# Editing a Nanobody Against a Tick Lipocalin

The target was a lipocalin from the tick *Rhipicephalus*. All structures and binding changes described here came from computation rather than laboratory measurement.

Target sequence: MAGMFRITVLALIFTAARKFCNAAEVEAQETSKPNVFKEFWTNYTKVWTIWTTDDYYDCQWEAPANVSESGLQIATHFLYYNISYTWHRYWIFDKNNTLTSVEEPIGVYKRHLVYQNTSCAVLKVELWWFVNASGNNEEEPNDKDERTTTKPDEDGFESRCVASDREGKCLCNSRPHYKVLANDSATEDDLTDCIYAYNETRGRLFKSVKVYKPECKNTQRKYQLVRSH

Starting nanobody: QVQLVESGGGLVQAGGSLRLSCAASGSGFEIMFTGWYRQAPGKQRELVAVIDLEGDPVYADSVEGRSTISSDNAKNTVYLQLSSLKPEDTAVYYCNAVAQGMIPHMGEYAYWGQGTQVTVSS

The two are predicted to dock like this:
Amino acid sequence: MAGMFRITVLALIFTAARKFCNAAEVEAQETSKPNVFKEFWTNYTKVWTIWTTDDYYDCQWEAPANVSESGLQIATHFLYYNISYTWHRYWIFDKNNTLTSVEEPIGVYKRHLVYQNTSCAVLKVELWWFVNASGNNEEEPNDKDERTTTKPDEDGFESRCVASDREGKCLCNSRPHYKVLANDSATEDDLTDCIYAYNETRGRLFKSVKVYKPECKNTQRKYQLVRSH
Amino acid sequence: QVQLVESGGGLVQAGGSLRLSCAASGSGFEIMFTGWYRQAPGKQRELVAVIDLEGDPVYADSVEGRSTISSDNAKNTVYLQLSSLKPEDTAVYYCNAVAQGMIPHMGEYAYWGQGTQVTVSS
Repeated sequence: MAGMFRITVLALIFTAARKFCNAAEVEAQETSKPNVFKEFWTNYTKVWTIWTTDDYYDCQWEAPANVSESGLQIATHFLYYNISYTWHRYWIFDKNNTLTSVEEPIGVYKRHLVYQNTSCAVLKVELWWFVNASGNNEEEPNDKDERTTTKPDEDGFESRCVASDREGKCLCNSRPHYKVLANDSATEDDLTDCIYAYNETRGRLFKSVKVYKPECKNTQRKYQLVRSH
Repeated sequence: QVQLVESGGGLVQAGGSLRLSCAASGSGFEIMFTGWYRQAPGKQRELVAVIDLEGDPVYADSVEGRSTISSDNAKNTVYLQLSSLKPEDTAVYYCNAVAQGMIPHMGEYAYWGQGTQVTVSS
């Protein structure tokens, strides 16, 4: 039995070595401090997205629910054409002060806190999506050889890929995006430091959109679509 | 990325019916909602119907009772059945997709088809 397991494990290791994911582990932080997002979402019950490089929704806001030691559910609300959308996602207080979504079919979402004060915050957001680890799928062109990394685009971003828990799949990050979040009580004067940090972090290569307007607090849509979880 | 292709438009007499199809292809996102919008000449684009993954549709008042939206997930296709058509239903009909859990960019993640013309003659 022991010799059979050793041979099988060695053969699987050699087969896995042909996978183009980096086998590097995500290093655990040894800090005893709580995840920064636990305190953040305990303190805010309604948070507006004011500026974003990513989202193009009108009047987007988020509210926490079911805050626990290990994570929380966040409801996301936004307007799109004639519909008020609401959807829910569970998030995990992850290592390295990361807020990581539960695994979705496409991958996982990650949020990082760049800056915060009592009124507002700046987030870095990214998608880590599943990519086939071998070159035998139609997902990637067969004449490309950067299956574990992508070629730099025009601003030098290079995707990184790590091992996933799905057989034959890597998780590869998207280009990160940035947002300014404000608590519901914040005024425009309260956002000065967050807007400065946001502009410093995003640089000039990302488009930026203001998705909050004063009328957002009074806007109603006739049609509503809610996805529960 | 997702590509959306509409079909099934055309000329129909008032009181008639049409079935529009929206076929989705691509990768990189999971579609959460698929919907139909329409735009008549000189008017803003307006909602017709939207369906989610759970199959609970929403209909605009202008087509409620005269339309049915449905999905065939095996074919990645959403259908809009329009009946009792009126001349005021004349428009270009667009398919739209909203991705799961992403907050879509209007120009990057909100996917639109090219549109299919529906013309209802009186």

Residues are numbered sequentially along each chain, not by an antibody scheme, and belong to the nanobody unless labelled as the target's.

At the start, F33 in CDR1 lay against target Y85, W87, L225 and R227. Framework residues Y37, R45 and W112 gathered around target Y81, while V98 in CDR3 touched target Y80. Each design was compared with the best so far, the incumbent.

## 1. F33->Q

This edit replaced the CDR1 ring that met target Y85, W87, L225 and R227. Applied to the incumbent, it was predicted to disfavor binding and was dropped. Glutamine hydrogen-bonded to target Y85 and R227 but lost W87 and L225, and the pose shifted. The polar contacts apparently did not make up for the rearrangement.

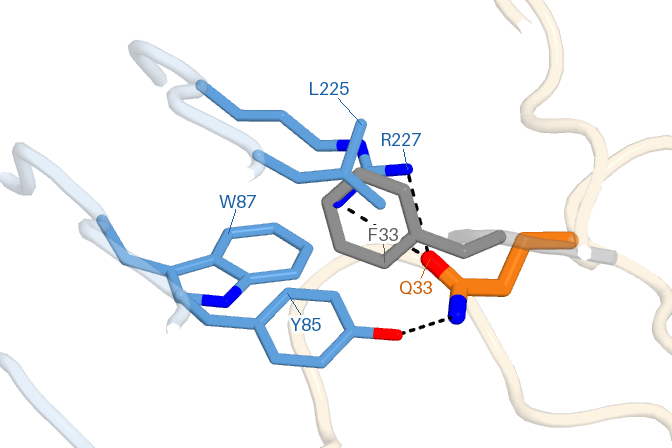
F33->Q near target Y85, W87, L225 and R227, with the old side chain gray, the new one orange and target residues blue. Dashes in these pictures mark polar contacts in a single prediction; a bond that most other predictions lack is treated as absent in the text.

## 2. D52->S + E54->D + V98->L

In CDR2, D52 grazed target L225 and V226, and E54 had no steady partner; V98 touched target Y80. The variant's predicted affinity increased, making it the incumbent. S52 met target L225 and R227, D54 hydrogen-bonded to the backbone of target S228 and H229, and L98 reached target F78, Y80 and Y85. Leucine plausibly filled this aromatic cluster better, though no edit could be credited alone.

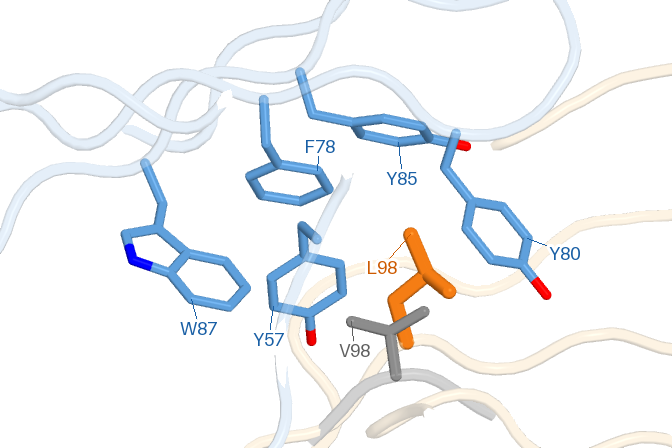
V98->L with target F78, Y80 and Y85.

## 3. G26->Y + F33->G + Y59->F

G26 in CDR1 had no lasting contact, F33 occupied its patch around target W87, and Y59 in CDR2 brushed target Y223. The prediction placed this design level with the incumbent, which stayed. G33 lost the ring's contacts, but in a shifted pose G28 and F29 reached target I106 and M32 met target Y85, perhaps compensating.

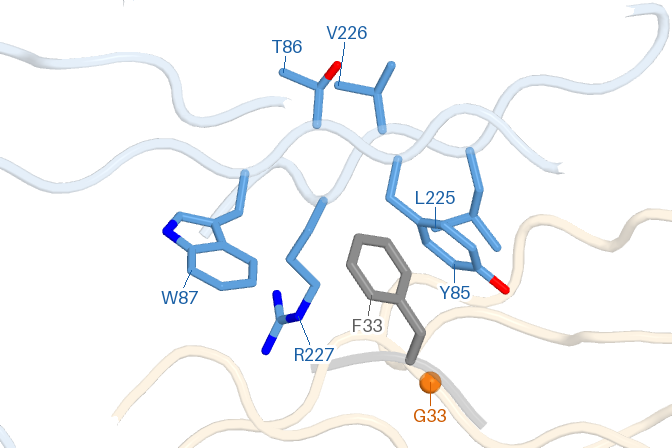
F33->G with target Y85, W87, L225 and R227.

## 4. A99->D

A99 in CDR3 hydrogen-bonded through its backbone to target Y57. With this edit, predicted binding suffered, and alanine was retained. The backbone bond survived, so the contacts did not explain the decline. An acid with no charged partner may have been costly to shield from water.

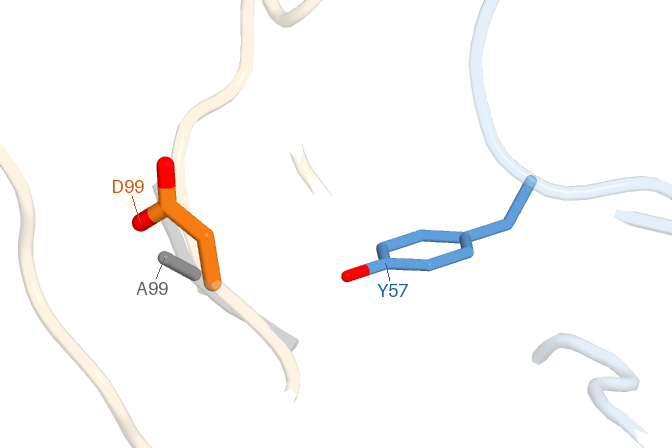
A99->D beside target Y57.

## 5. S27->Y + Q100->D + I103->M

S27 in CDR1 had no stable partner. In CDR3, Q100 touched target W87 and Y109 and hydrogen-bonded to target R89, while I103 skimmed target L127. Applied to the incumbent, the set was binding-neutral in the model and was not kept. D100 formed a salt bridge with target R89 but lost target Y109, and M102 left target L127. Gains and losses may have cancelled.

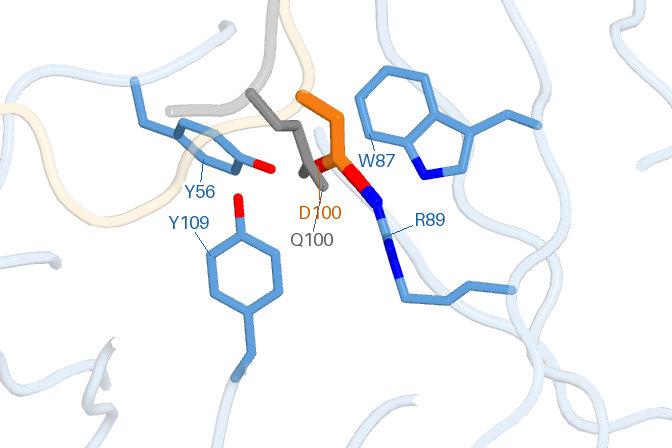
Q100->D with target W87, R89 and Y109.

## 6. L98->F

L98 nestled among target F78, Y80 and Y85. The variant's predicted affinity decreased sharply, so leucine stayed. Phenylalanine touched the same three rings, but the pose moved and CDR3 lost contacts with target D55, Y57 and L127. The rigid ring probably could not fit without displacing the loop.

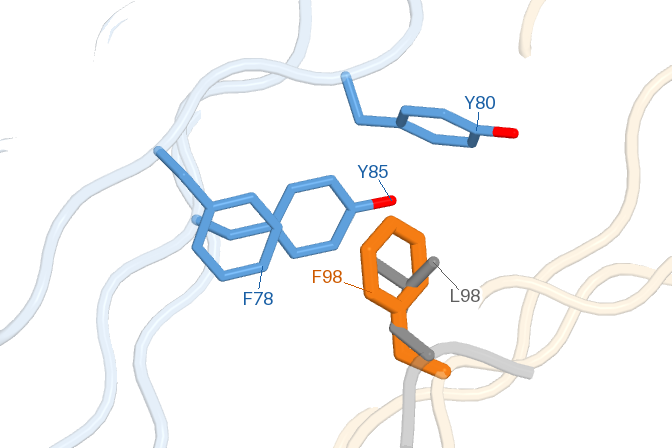
L98->F among target F78, Y80 and Y85.

## 7. F33->W + L53->I + L98->I

F33 and L98 both touched target Y85 within their respective patches, and L53 in CDR2 met target R227. The prediction put this design far below the incumbent, and it was discarded. W33 and I53 kept their partners, but I98 lost target F78, the pose shifted, and D54 lost its bonds to target S228 and H229. Either the larger ring or the altered branching could have been responsible.

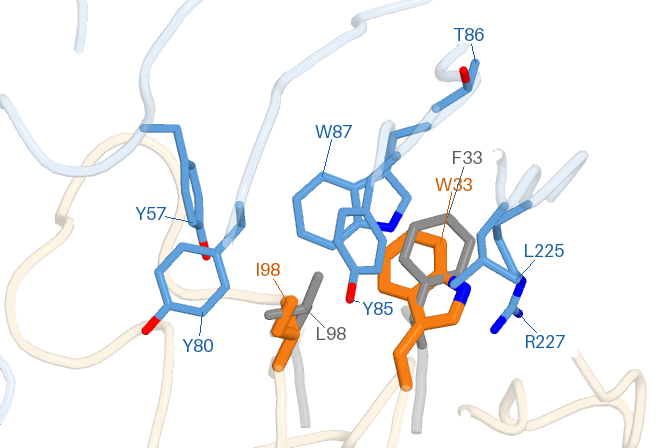
F33->W and L98->I with target Y80, Y85, W87 and R227.

## 8. G26->P + F33->R + L98->V

G26 made no regular contact, whereas F33 and L98 together covered target F78, Y80, Y85 and W87. Predicted binding suffered greatly, and the incumbent stood. The model could not place the nanobody reliably, so no new contacts could be read. Arginine near target R227 might have been repelled, but that remained conjecture.

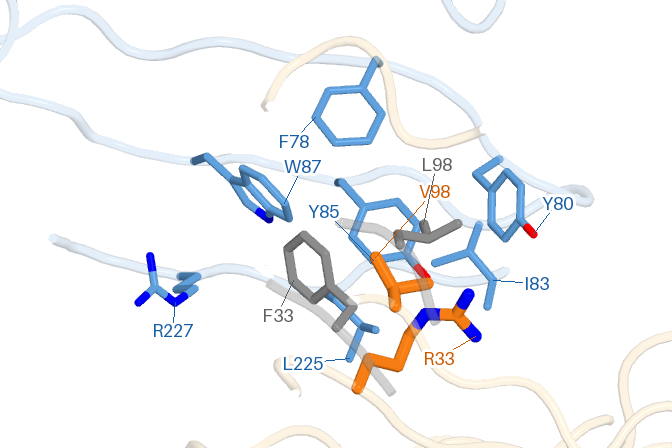
F33->R and L98->V with target F78, Y80, Y85, W87 and R227.

## 9. S52->Y + D54->W + Y111->R

S52 lay against target L225 and R227, D54 bonded to the backbone of target S228 and H229, and Y111 in CDR3 had no steady partner. Applied to the incumbent, the edits were predicted to disfavor binding strongly and were rejected. Y52 hydrogen-bonded to target R227, but W54 found no lasting contact, and in the altered pose F33 and L53 left target R227. Two large rings probably suited this stretch less than small polar groups.

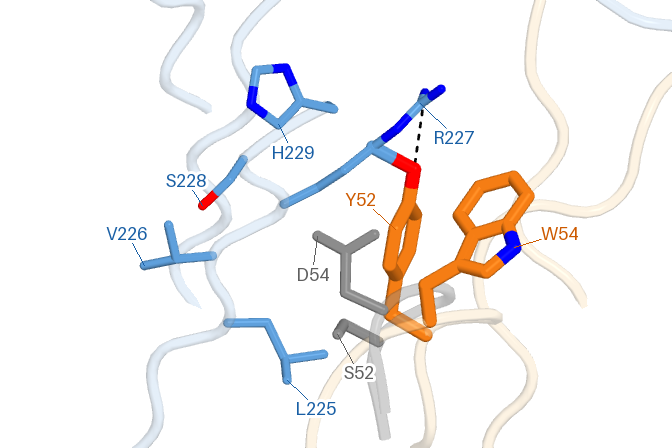
S52->Y and D54->W along target L225 to H229.

## 10. E108->L

E108 in CDR3 only grazed target D55, another acid. The variant's predicted affinity increased, and it became the incumbent. L108 settled against target F78 and W87 and made a backbone hydrogen bond to target Y57, as A99 lost its own. This single edit likely exchanged an unhelpful charge for hydrophobic burial.

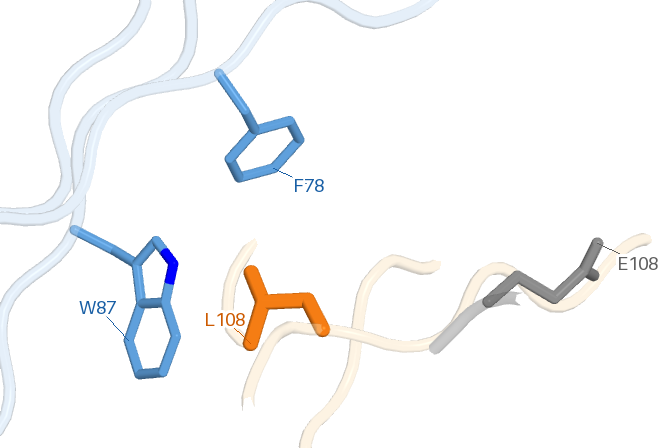
E108->L with target F78 and W87, the old binder laid onto the new pose.

## 11. L53->A + N96->R + Y109->D

All three residues made only glancing contacts: L53 with target R227, and in CDR3, N96 with target Y80 and Y109 with target Y57 and E146. The prediction ranked this design below the incumbent, which stayed. R96 lay against target Y80 and hydrogen-bonded to target Y85, but I31 and M32 lost backbone bonds to target R227. The contacts did not single out a cause.

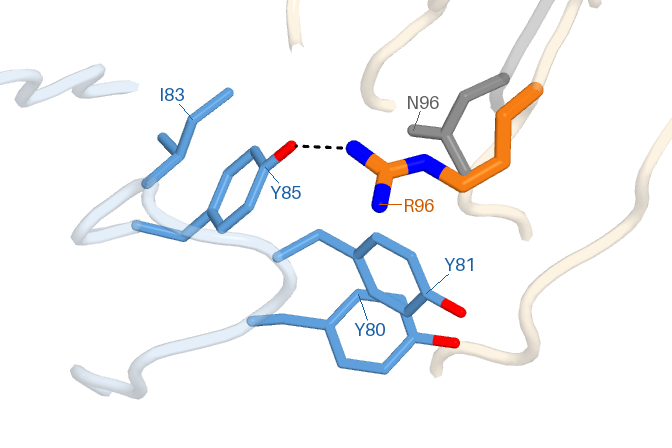
N96->R with target Y80, Y81, I83 and Y85.

## 12. E30->R + I103->G + M106->A

E30 in CDR1 formed a salt bridge with target R227, and I103 brushed several residues, including target Y109. M106 in CDR3 touched target W91, Y109, R111 and V125, with backbone bonds to target D54 and R89. Predicted binding improved, and all three edits were carried forward. Although the salt bridge disappeared, A106 kept both backbone bonds and G103 added one to target Y109. Smaller side chains may have let the loop seat better, but their contribution was not isolated.

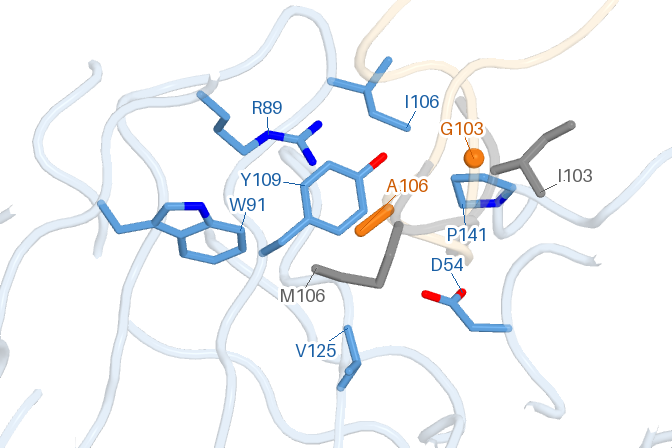
M106->A and I103->G with target D54, R89, W91 and Y109.

## 13. G28->I + D54->E + H105->S

G28 in CDR1 skimmed target P105 and I106, and D54 hydrogen-bonded to target H229. H105 in CDR3 met target D54 and D55 and bonded to target Y109 and R147. Applied to the incumbent, these edits disfavored binding in the model and were dropped. E54 traded target H229 for a salt bridge with target R227, while S105 bonded to target D54 but lost target Y109 and R147. The original network was apparently worth more.

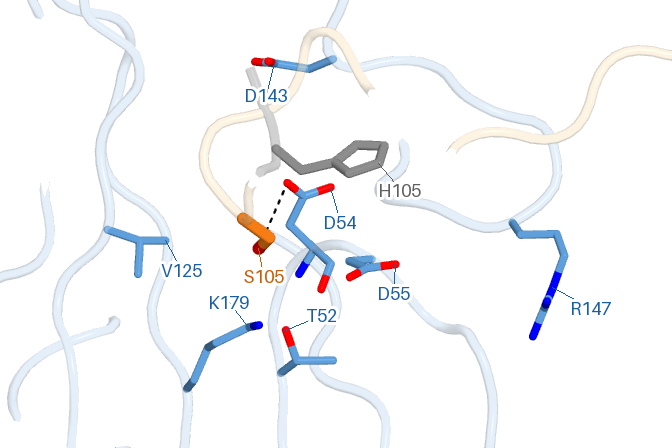
H105->S with target D54, D55 and R147.

## 14. Y59->K

Y59 hydrogen-bonded through its backbone to target Q224. The variant's predicted affinity was maintained, and the incumbent stayed. K59 merely brushed target Y223, while I31 and M32 regained backbone bonds to target R227. The tyrosine ring seemed to contribute little.

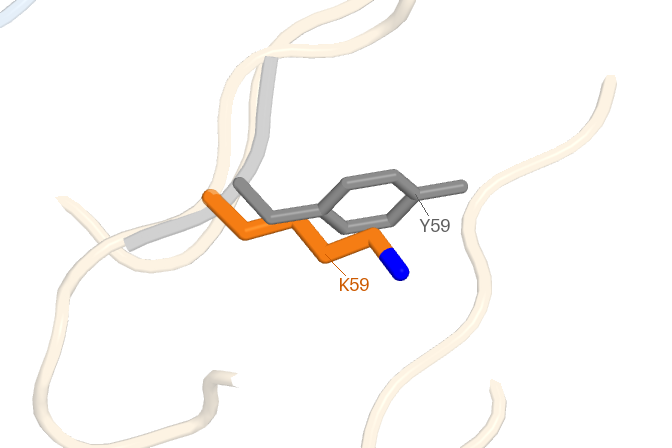
Y59->K, with no target residue close enough to be drawn.

## 15. L53->F + Y59->W + L98->V

L53 grazed target S228, Y59 bonded to target Q224, and L98 spanned target F78, Y80 and Y85. The prediction placed this design far below the incumbent, and it was set aside. The new rings made only faint contact, V98 reached just target Y80, and the pose moved. Valine probably underfilled the cluster, though the other edits may have contributed.

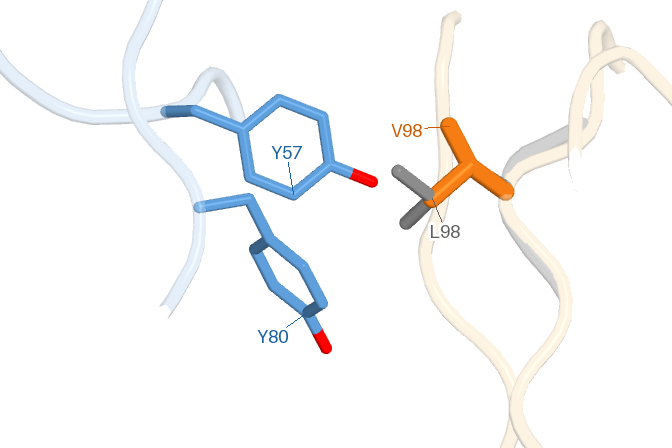
L98->V with target Y57 and Y80, the old binder laid onto the new pose.

## 16. F33->W + M102->D + G103->S

F33 touched target Y85, W87 and V226 to S228. In CDR3, M102 skimmed target I106 and Y109, and G103 bonded to target Y109. Predicted binding suffered, so the incumbent remained. W33 exchanged target V226 and S228 for L225, S103 bonded to target D54 instead, and H105 and G107 lost backbone bonds. A disturbed CDR3 was one plausible cause.

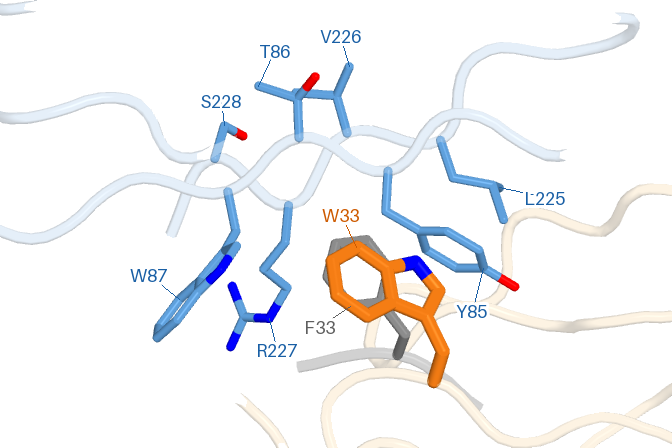
F33->W with target Y85, W87 and L225 to S228.

## What this target wants

Design 12 was the best overall, with a confidently modelled interface and predicted binding far better than the start. It carried E30->R + D52->S + E54->D + V98->L + I103->G + M106->A + E108->L.

Final nanobody: QVQLVESGGGLVQAGGSLRLSCAASGSGFRIMFTGWYRQAPGKQRELVAVISLDGDPVYADSVEGRSTISSDNAKNTVYLQLSSLKPEDTAVYYCNALAQGMGPHAGLYAYWGQGTQVTVSS

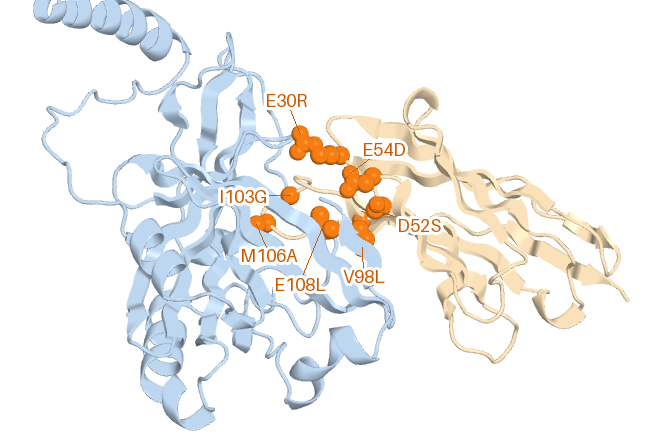
The final complex, with the target pale blue, the binder pale orange and side chains that differ from the start as orange spheres.

The predictions favored leucines at 98 and 108 against the target's aromatic surface of F78, Y80, Y85 and W87. Single edits supported both: leucine beat phenylalanine at 98 and glutamate at 108. Framework Y37, R45 and W112, never edited, flanked target Y81. Phenylalanine at 33 was never bettered, although one glycine-containing design matched it.

Evidence from combined edits favored small polar residues at 52 and 54 along target R227 to H229. It also favored G103 and A106 around H105, in a loop whose backbone bonded to target D54, D55, R89 and Y109. Position 59 tolerated lysine.

The predictions argued against glutamine at 33, aspartate at 99 and phenylalanine at 98. Less directly, they disfavored tryptophan or arginine at 33, valine or isoleucine at 98, and large rings at 52 and 54. New salt bridges alone were no guide to improvement; close hydrophobic fit and backbone hydrogen bonding appeared to matter more.